# A nanobody against a bacterial dimethyladenosine transferase

Target sequence: MSHHQVSRSIVIEAPAEQIFDVLASPRRHPLFDGSGSVRGVVAGPERLSLGATFGMEMRMGLPYRMTNRVVEFEDGRLITWRHMGAHRWRWELEPRSDGTTLVTETFDYSYSGTLLYQLVGAPARNARAIEQTLPRLKRLVEEGTADPEG

Starting nanobody sequence: QVQLQESGGGLVQAGGSLRLSCTASGRTSGIKGMGWFRQAPGKDREFVAAIALRSGRTDNAGSVKGRFTISRDNAKNTVYLQMNSLKPEDTAVYYCAAVVEFPGGGGGYAEYWGQGTQVTVSS

Here is the predicted structure of the unmutated complex.
């Protein structure tokens, strides 16, 4: 099971609660999505909670809508959602003693369909997407903290 | 968004053959791979075979290697499972699955499943 996930981490110079507020705000996801495919939120709450659903507008040549559901939620520490498949996207936040936060994003494909995901190259592709997303999240949080209202 | 329809199941004697078909309809342009899984009564669903639609690369479970062959007809959005030398242990509901790739680190993949087709292998 543990061999069926891809994770990457980054240290963000901000408190975990501040970072989590960004992750829990689906309308801000396009600002840090490293793929360039997430274009907006078409339905859902302003802030996510356990069991919340949110619709996202995606680009796949043509505009496309995808529904997500939050399946794990610990405010300030952990948020996981799933799309229409069994796989999960997990975010874990670990506050550090120096006031920074270790942020880990995981693509977890250890559920049904694992070998099909491997055959189509999903783990490698999503590793690259995570590697683009994490620096964008860091920049968004750290620059937004510096000047929230001028 | 993608619908999968299996066909070709039925009753067959041990040593016989069946060919399953799975046709995808709807928004099929994003399908990257398709495959077959099976579930016998009282057991977990298990992988049987899969094919990457662009490259044609395949993978088979060890228990069916040499007996089952997966193939594709991309023009018909269809994959086939040729099942030869069938054994009573192959009795199960066979499910077709498809994985659709959506771009982005937040998006990932969607998976779709058919309703299943029964294969029964009698002694």
């Amino acid at each position: 099971m543990s061999h069926h996930q891809v994770s990457r981490s980054i240290v963000i110079e901000a408190p975990a609660e501040q970072i989590f507020d960004v992750l829990a705000s689906p309308r801000r996801h396009p600002l840090f999505d490293g793929s360039g495919s997430v274009r907006g939120v078409v339905a859902g709450p302003e802030r996510l909670s356990l069991g919340a659903t949110f619709g996202m507008e995606m680009r796949m040549g043509l505009p496309y809508r995808m529904t997500n559901r939050v399946v794990e939620f610990e405010d300030g520490r952990l948020i996981t959602w799933r799309h229409m498949g069994a796989h999960r996207w997990r975010w874990e936040l670990e506050p550090r003693s120096d006031g920074t936060t270790l942020v880990t994003e995981t693509f977890d494909y250890s559920y049904s369909g694992t070998l099909l995901y491997q055959l189509v190259g999903a783990p490698a592709r999503n590793a690259r997407a995570i590697e683009q997303t994490l620096p964008r999240l860091k920049r968004l949080v750290e620059e937004g903290t510096a000047d929230p209202e001028g | 968004q993608v619908q999968l329809q299996e066909s070709g199941g039925g009753l067959v004697q041990a040593g016989g053959s069946l060919r399953l078909s799975c046709t995808a309809s709807g928004r099929t342009s994003g399908i990257k791979g398709m495959g077959w899984f099976r579930q016998a009564p009282g057991k977990d669903r298990e992988f049987v075979a899969a094919i990457a639609l662009r490259s044609g690369r395949t993978d088979n479970a060890g228990s069916v290697k040499g007996r089952f062959t997966i193939s594709r007809d991309n023009a018909k959005n269809t994959v086939y499972l040729q099942m030869n030398s069938l054994k009573p242990e192959d009795t199960a509901v066979y499910y077709c699955a498809a994985v659709v790739e959506f771009p982005g680190g937040g998006g990932g993949y969607a998976e779709y499943w058919g309703q299943g087709t029964q294969v029964t292998v009698s002694s």

The site on this dimethyladenosine transferase combined a largely hydrophobic helical stretch (Leu115 to Asn126), strands bearing Tyr64, Met66, His83 and Trp89, and a polar loop around Asp33 and Ser35. The nanobody met the helical stretch with its framework and its binding loops, CDR1, CDR2 and CDR3, and CDR3 also reached across the strands. Residues are numbered sequentially along each chain, without an antibody numbering scheme.

The work was computational, so all structures and binding outcomes were predicted, not measured. Each mutant was made from, and compared with, the best design so far, called the reference.

## CDR3 and CDR1 across the strands and helices

The first mutant changed Phe102 to Trp in CDR3, where the phenyl ring had rested against target Tyr64 and Met66. It ranked about level with the reference and was not kept. The tryptophan still met Met66 but exchanged Tyr64 for Met58, which suggested a trade between similar hydrophobic contacts.

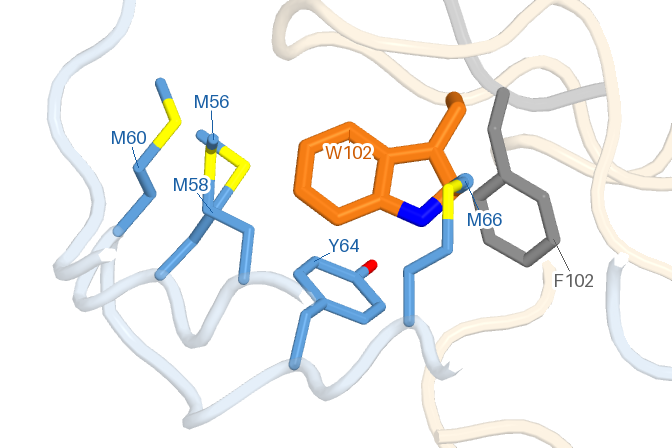
Phe102 to Trp, with the old side chain in gray, the new one in orange, and target Met56, Met58, Met60, Tyr64 and Met66 in blue. Only one of the repeated predictions is pictured each time, with dashes for its possible hydrogen bonds; only those that persist from model to model count as bonds in the text.

The next mutant combined Arg27 to Ser in CDR1 with Gly107 to Ser, Tyr109 to Ser and Glu111 to Ala in CDR3. Arg27 had grazed target Tyr64, and Gly107 had brushed His83 and Trp89. Tyr109 had lain against target Tyr117, Ala122 and Asn126, while Glu111 had contacted Gly85 and hydrogen-bonded to Tyr117. The calculation disfavored this set, so it was dropped. No reliable binding geometry emerged. Shortening the side chains at 109 and 111 was a plausible cause, although no replacement was tested alone.

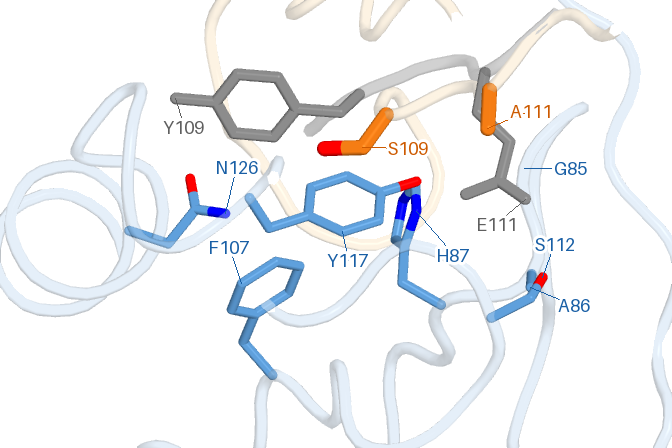
Tyr109 to Ser and Glu111 to Ala, overlaid on the reference pose, with target residues including Gly85, Ser112, Tyr117 and Asn126.

In CDR1, Gly33 to Ile added a branched side chain where the nanobody had only skimmed target Leu116 and Val120. Predicted binding was weaker, and glycine stayed. The mutant could not be placed with confidence, perhaps because there was little room beside the target helix.

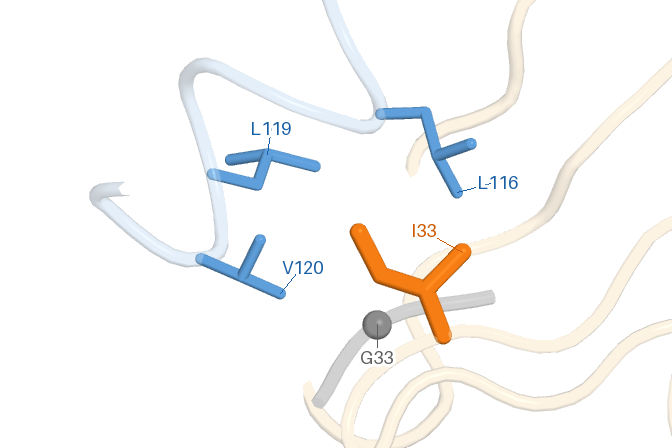
Gly33 to Ile beside target Leu116, Leu119 and Val120.

Gly104 to Asn altered a CDR3 residue in light contact with target Ser35 and Ser37. The ranking hardly moved, and the reference stood. The asparagine settled against Ser35, so this polar edge seemed to accommodate a side chain without rewarding it.

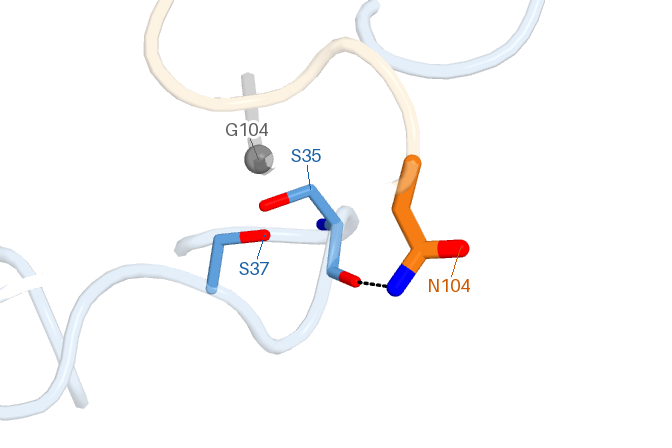
Gly104 to Asn near target Ser35 and Ser37, with the old nanobody overlaid on the new pose.

Gly33 to Arg put a long, charged side chain at the CDR1 position that had skimmed target Leu116 and Val120. This mutant ranked lower and was discarded, its placement uncertain. Since isoleucine and arginine differ so much in chemistry, the shared problem was probably bulk, or the loss of a backbone shape that glycine adopts easily.

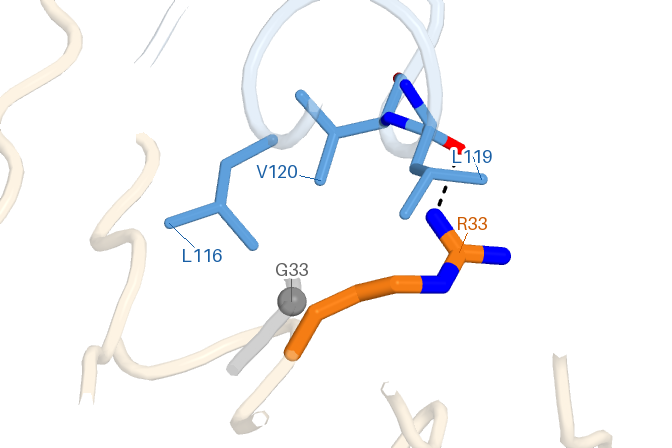
Gly33 to Arg beside target Leu116, Leu119 and Val120.

Another mutant joined Gly33 to Leu with Glu101 to Tyr, Gly106 to His and Ala110 to Thr. Glu101 had formed a salt bridge with target Arg125. The others had made only glancing target contacts: Gly33 with the helix, Gly106 with Asp33, His83 and Trp89, and Ala110 with Met84. The combination was disfavored by the calculation and set aside. It gave no trustworthy pose. The result fitted a preference for glycine at nanobody position 33, but any of the replacements could have contributed.

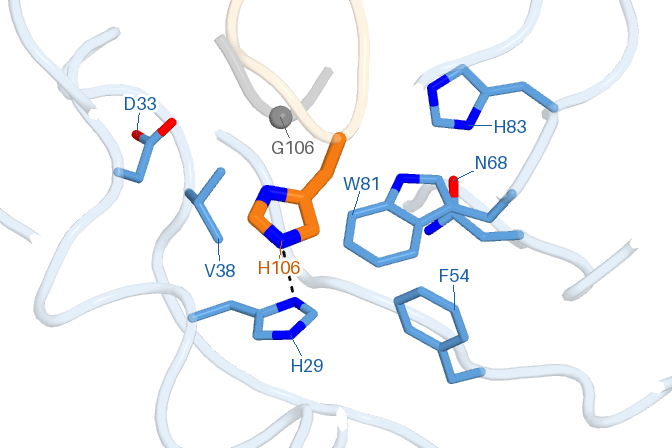
Gly106 to His among target residues including Asp33, Val38, Asn68, Trp81 and His83.

Lys32 to Tyr exchanged a flexible CDR1 side chain, which had leaned on target Val120, for an aromatic ring. The mutant ranked below the reference, so lysine remained. With no dependable model of the complex, the cause was unclear, though a rigid ring may have fitted less easily against the helix.

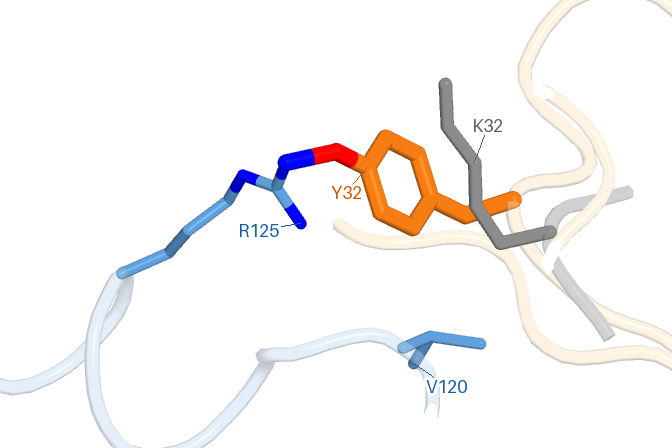
Lys32 to Tyr with target Val120 and Arg125.

Glu101 to Arg reversed the charge of the CDR3 residue that had paired with target Arg125. Predicted binding was stronger, and this mutant became the reference. Arg101 still lay against Arg125, now bringing like charges together, so that contact did not explain the gain. Elsewhere, nanobody Arg27 acquired a hydrogen bond to the backbone of target Pro63, and the backbone of nanobody Pro103 bonded to target Tyr64. The loops may have settled into an arrangement worth more than the salt bridge, which often contributes little when exposed to water.

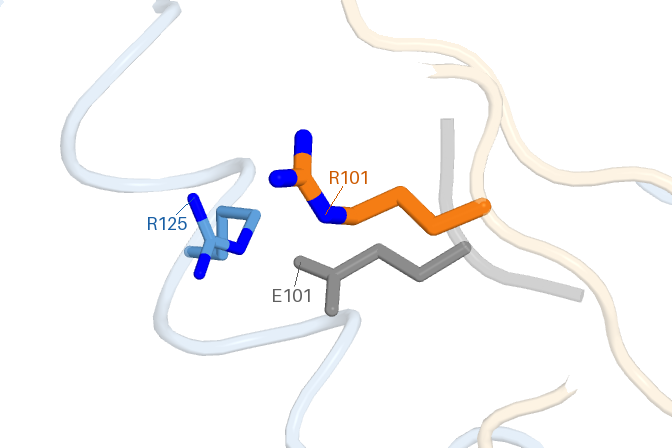
Glu101 to Arg next to target Arg125.

Val99 to Tyr, Gly105 to Gln, Gly106 to Phe and Tyr109 to Ser were then made together in CDR3. Val99 had sat against target Leu116 and Tyr117, and the glycines had lightly touched the target's polar loop and Met66. Tyr109 had contacted target Tyr117, Ala122 and Arg125, with its backbone hydrogen-bonded to His87. This mutant ranked far lower and was not carried forward. Its position on the target was unresolved. Crowding from the larger residues and loss of the Tyr109 ring were both possible causes. Tyr109 to Ser had now appeared in two disfavored mutants, though never alone.

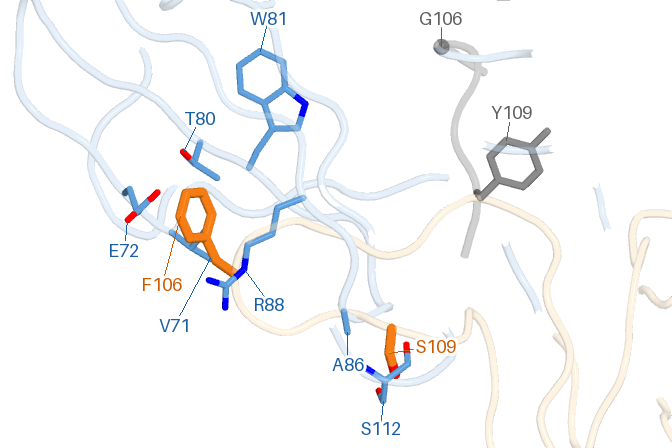
Gly106 to Phe and Tyr109 to Ser, overlaid on the reference pose, with target residues including Trp81, Ala86, Arg88 and Ser112.

## The CDR1 and CDR2 flanks

Gly30 to Leu changed a CDR1 residue that had no persistent contact with the target. The calculation favored it, and Leu30 joined Arg101 in the reference. The leucine found no lasting partner either, so contacts did not explain the result. An effect on the shape of CDR1 was one possibility.

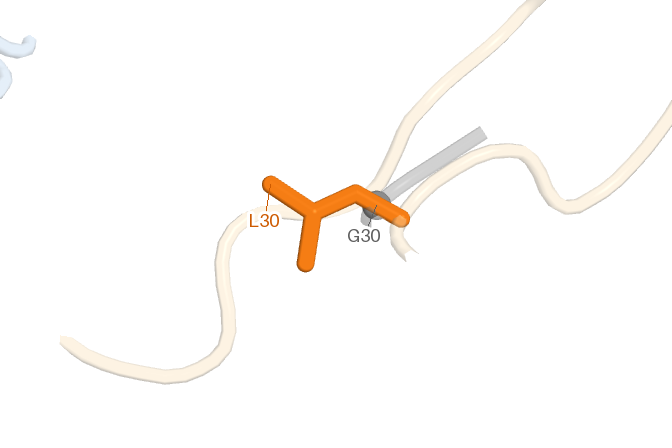
Gly30 to Leu, with no target residue near enough to be drawn.

In CDR2, Arg57 to Gln replaced a residue that had lain along target Leu119 and hydrogen-bonded to its backbone. Predicted binding was essentially unchanged, and arginine was retained. Glutamine preserved the packing without the hydrogen bond, implying that neither that bond nor the positive charge was essential.

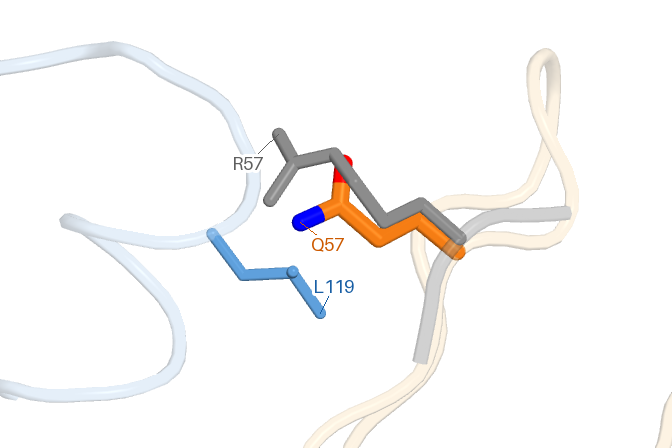
Arg57 to Gln beside target Leu119.

## The middle of CDR3 and the neighboring loops

Gly105 to Pro placed a ring in the glycine run of CDR3, at a position that had brushed target Ser35, Val38, Met58 and Met66. The mutant ranked higher and became the reference. Proline nestled against target Val38, Met56 and Met66, and the backbone of nanobody Gly106 gained a hydrogen bond to target Trp89, although nanobody Phe102 lost contact with Met66 and Met84. Proline probably helped by covering a hydrophobic patch while restraining a flexible loop.

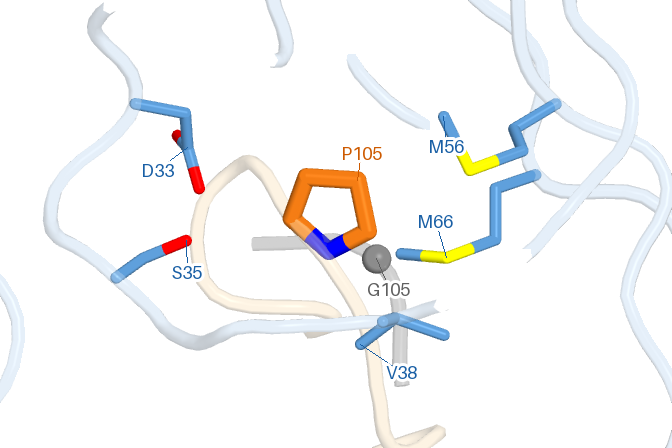
Gly105 to Pro among target Asp33, Ser35, Val38, Met56 and Met66.

Arg57 to Val shortened the CDR2 side chain resting on target Leu119. Predicted binding was much weaker, and the replacement was dropped. Valine still touched Leu119, but nanobody Pro105 lost target Met56, and nanobody Trp113 lost target Ser112. Given that glutamine had been tolerated, a short side chain branching near the backbone may have shifted how the whole nanobody sat.

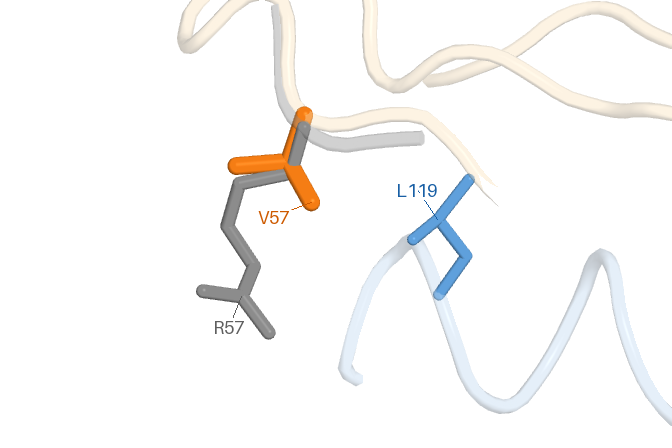
Arg57 to Val beside target Leu119.

Gly106 to Leu added a hydrophobic side chain to a CDR3 residue whose backbone had hydrogen-bonded to target Asp33, Ser35, His83 and Trp89. The calculation showed no clear preference, leaving the reference in place. Leucine packed against target Trp81 and His83 and kept the bonds to Asp33 and Ser35, while the backbone of nanobody Gly107 gained a bond to Ser35. Losing the bonds to His83 and Trp89 may have offset these gains.

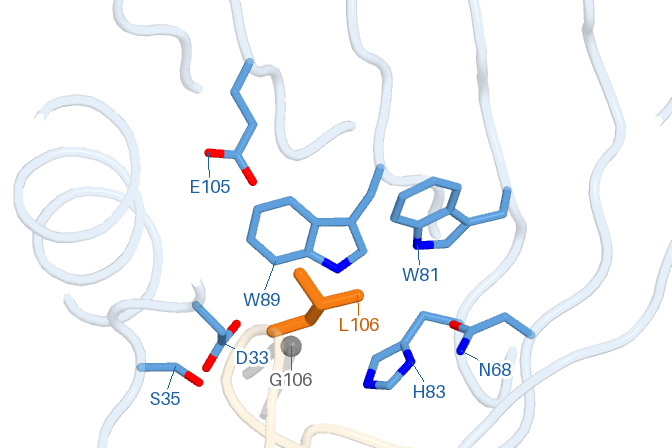
Gly106 to Leu among target residues including Asp33, Ser35, Trp81, His83 and Trp89.

Ser29 to Phe in CDR1 was combined with Leu53 to Ala and Arg54 to Ser in CDR2, and Gly106 to Asp in CDR3. Of the old residues, only Gly106 had engaged the target consistently, through backbone bonds to Asp33, Ser35, His83 and Trp89. The mutant ranked higher, and all four replacements were kept.

Phe29 now lay against target Met60, while Ala53 and Ser54 had no steady partners. Asp106 kept backbone bonds to target Asp33, Ser35 and Trp89, packed against Trp81, His83 and Trp89, and hydrogen-bonded to Trp81, despite the nearby negative charges of target Asp33 and Glu105. Elsewhere in the nanobody, Phe102 regained target Met84, the Gly107 backbone bonded to Ser35, and Pro105 lost Met56. The Phe29 packing and the bond to Trp81 were plausible contributors, but no single replacement could be credited.

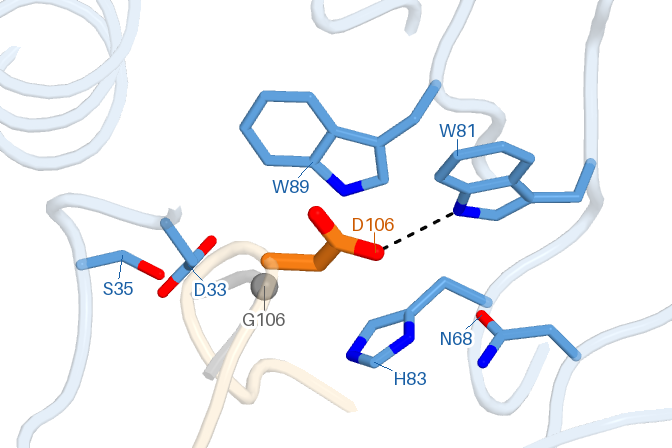
Gly106 to Asp among target Asp33, Ser35, Asn68, Trp81, His83 and Trp89.

## The whole interface

That mutant was the best design overall. It carried Ser29 to Phe, Gly30 to Leu, Leu53 to Ala, Arg54 to Ser, Glu101 to Arg, Gly105 to Pro and Gly106 to Asp. It ranked far higher than the starting nanobody and had a confidently predicted interface, in which Leu30 also reached target Met60.

Final nanobody sequence: QVQLQESGGGLVQAGGSLRLSCTASGRTFLIKGMGWFRQAPGKDREFVAAIAASSGRTDNAGSVKGRFTISRDNAKNTVYLQMNSLKPEDTAVYYCAAVVRFPGPDGGYAEYWGQGTQVTVSS

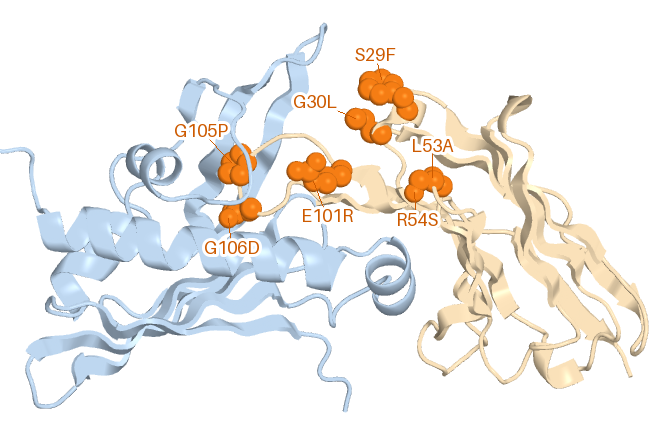
The final complex, with the target in pale blue, the nanobody in pale orange, and side chains that differ from the start as orange spheres.

The predictions favored a binder that covered the target's helical stretch with nonpolar surface. Nanobody Phe37, Phe47, Ala52, Val99 and Tyr109 supplied it, along with the long side chains of Lys32 and Arg57, while Glu111 hydrogen-bonded to target Ser112 and Tyr117. Most of these were never varied alone, so their roles rested on modelled contacts.

Over the strands and polar loop, the calculation preferred proline to glycine at nanobody position 105 and accepted either phenylalanine or tryptophan at 102. At 101 it preferred arginine to glutamate, despite target Arg125. The best design also placed hydrophobic residues at 29 and 30 against target Met60, and a small hydrogen-bond acceptor at 106 beside target Trp81, although the evidence for 29 and 106 came from a combined mutant.

The predictions argued against bulky residues at nanobody position 33, tyrosine at 32 and especially valine at 57. They also disfavored the combinations that removed the ring of Tyr109.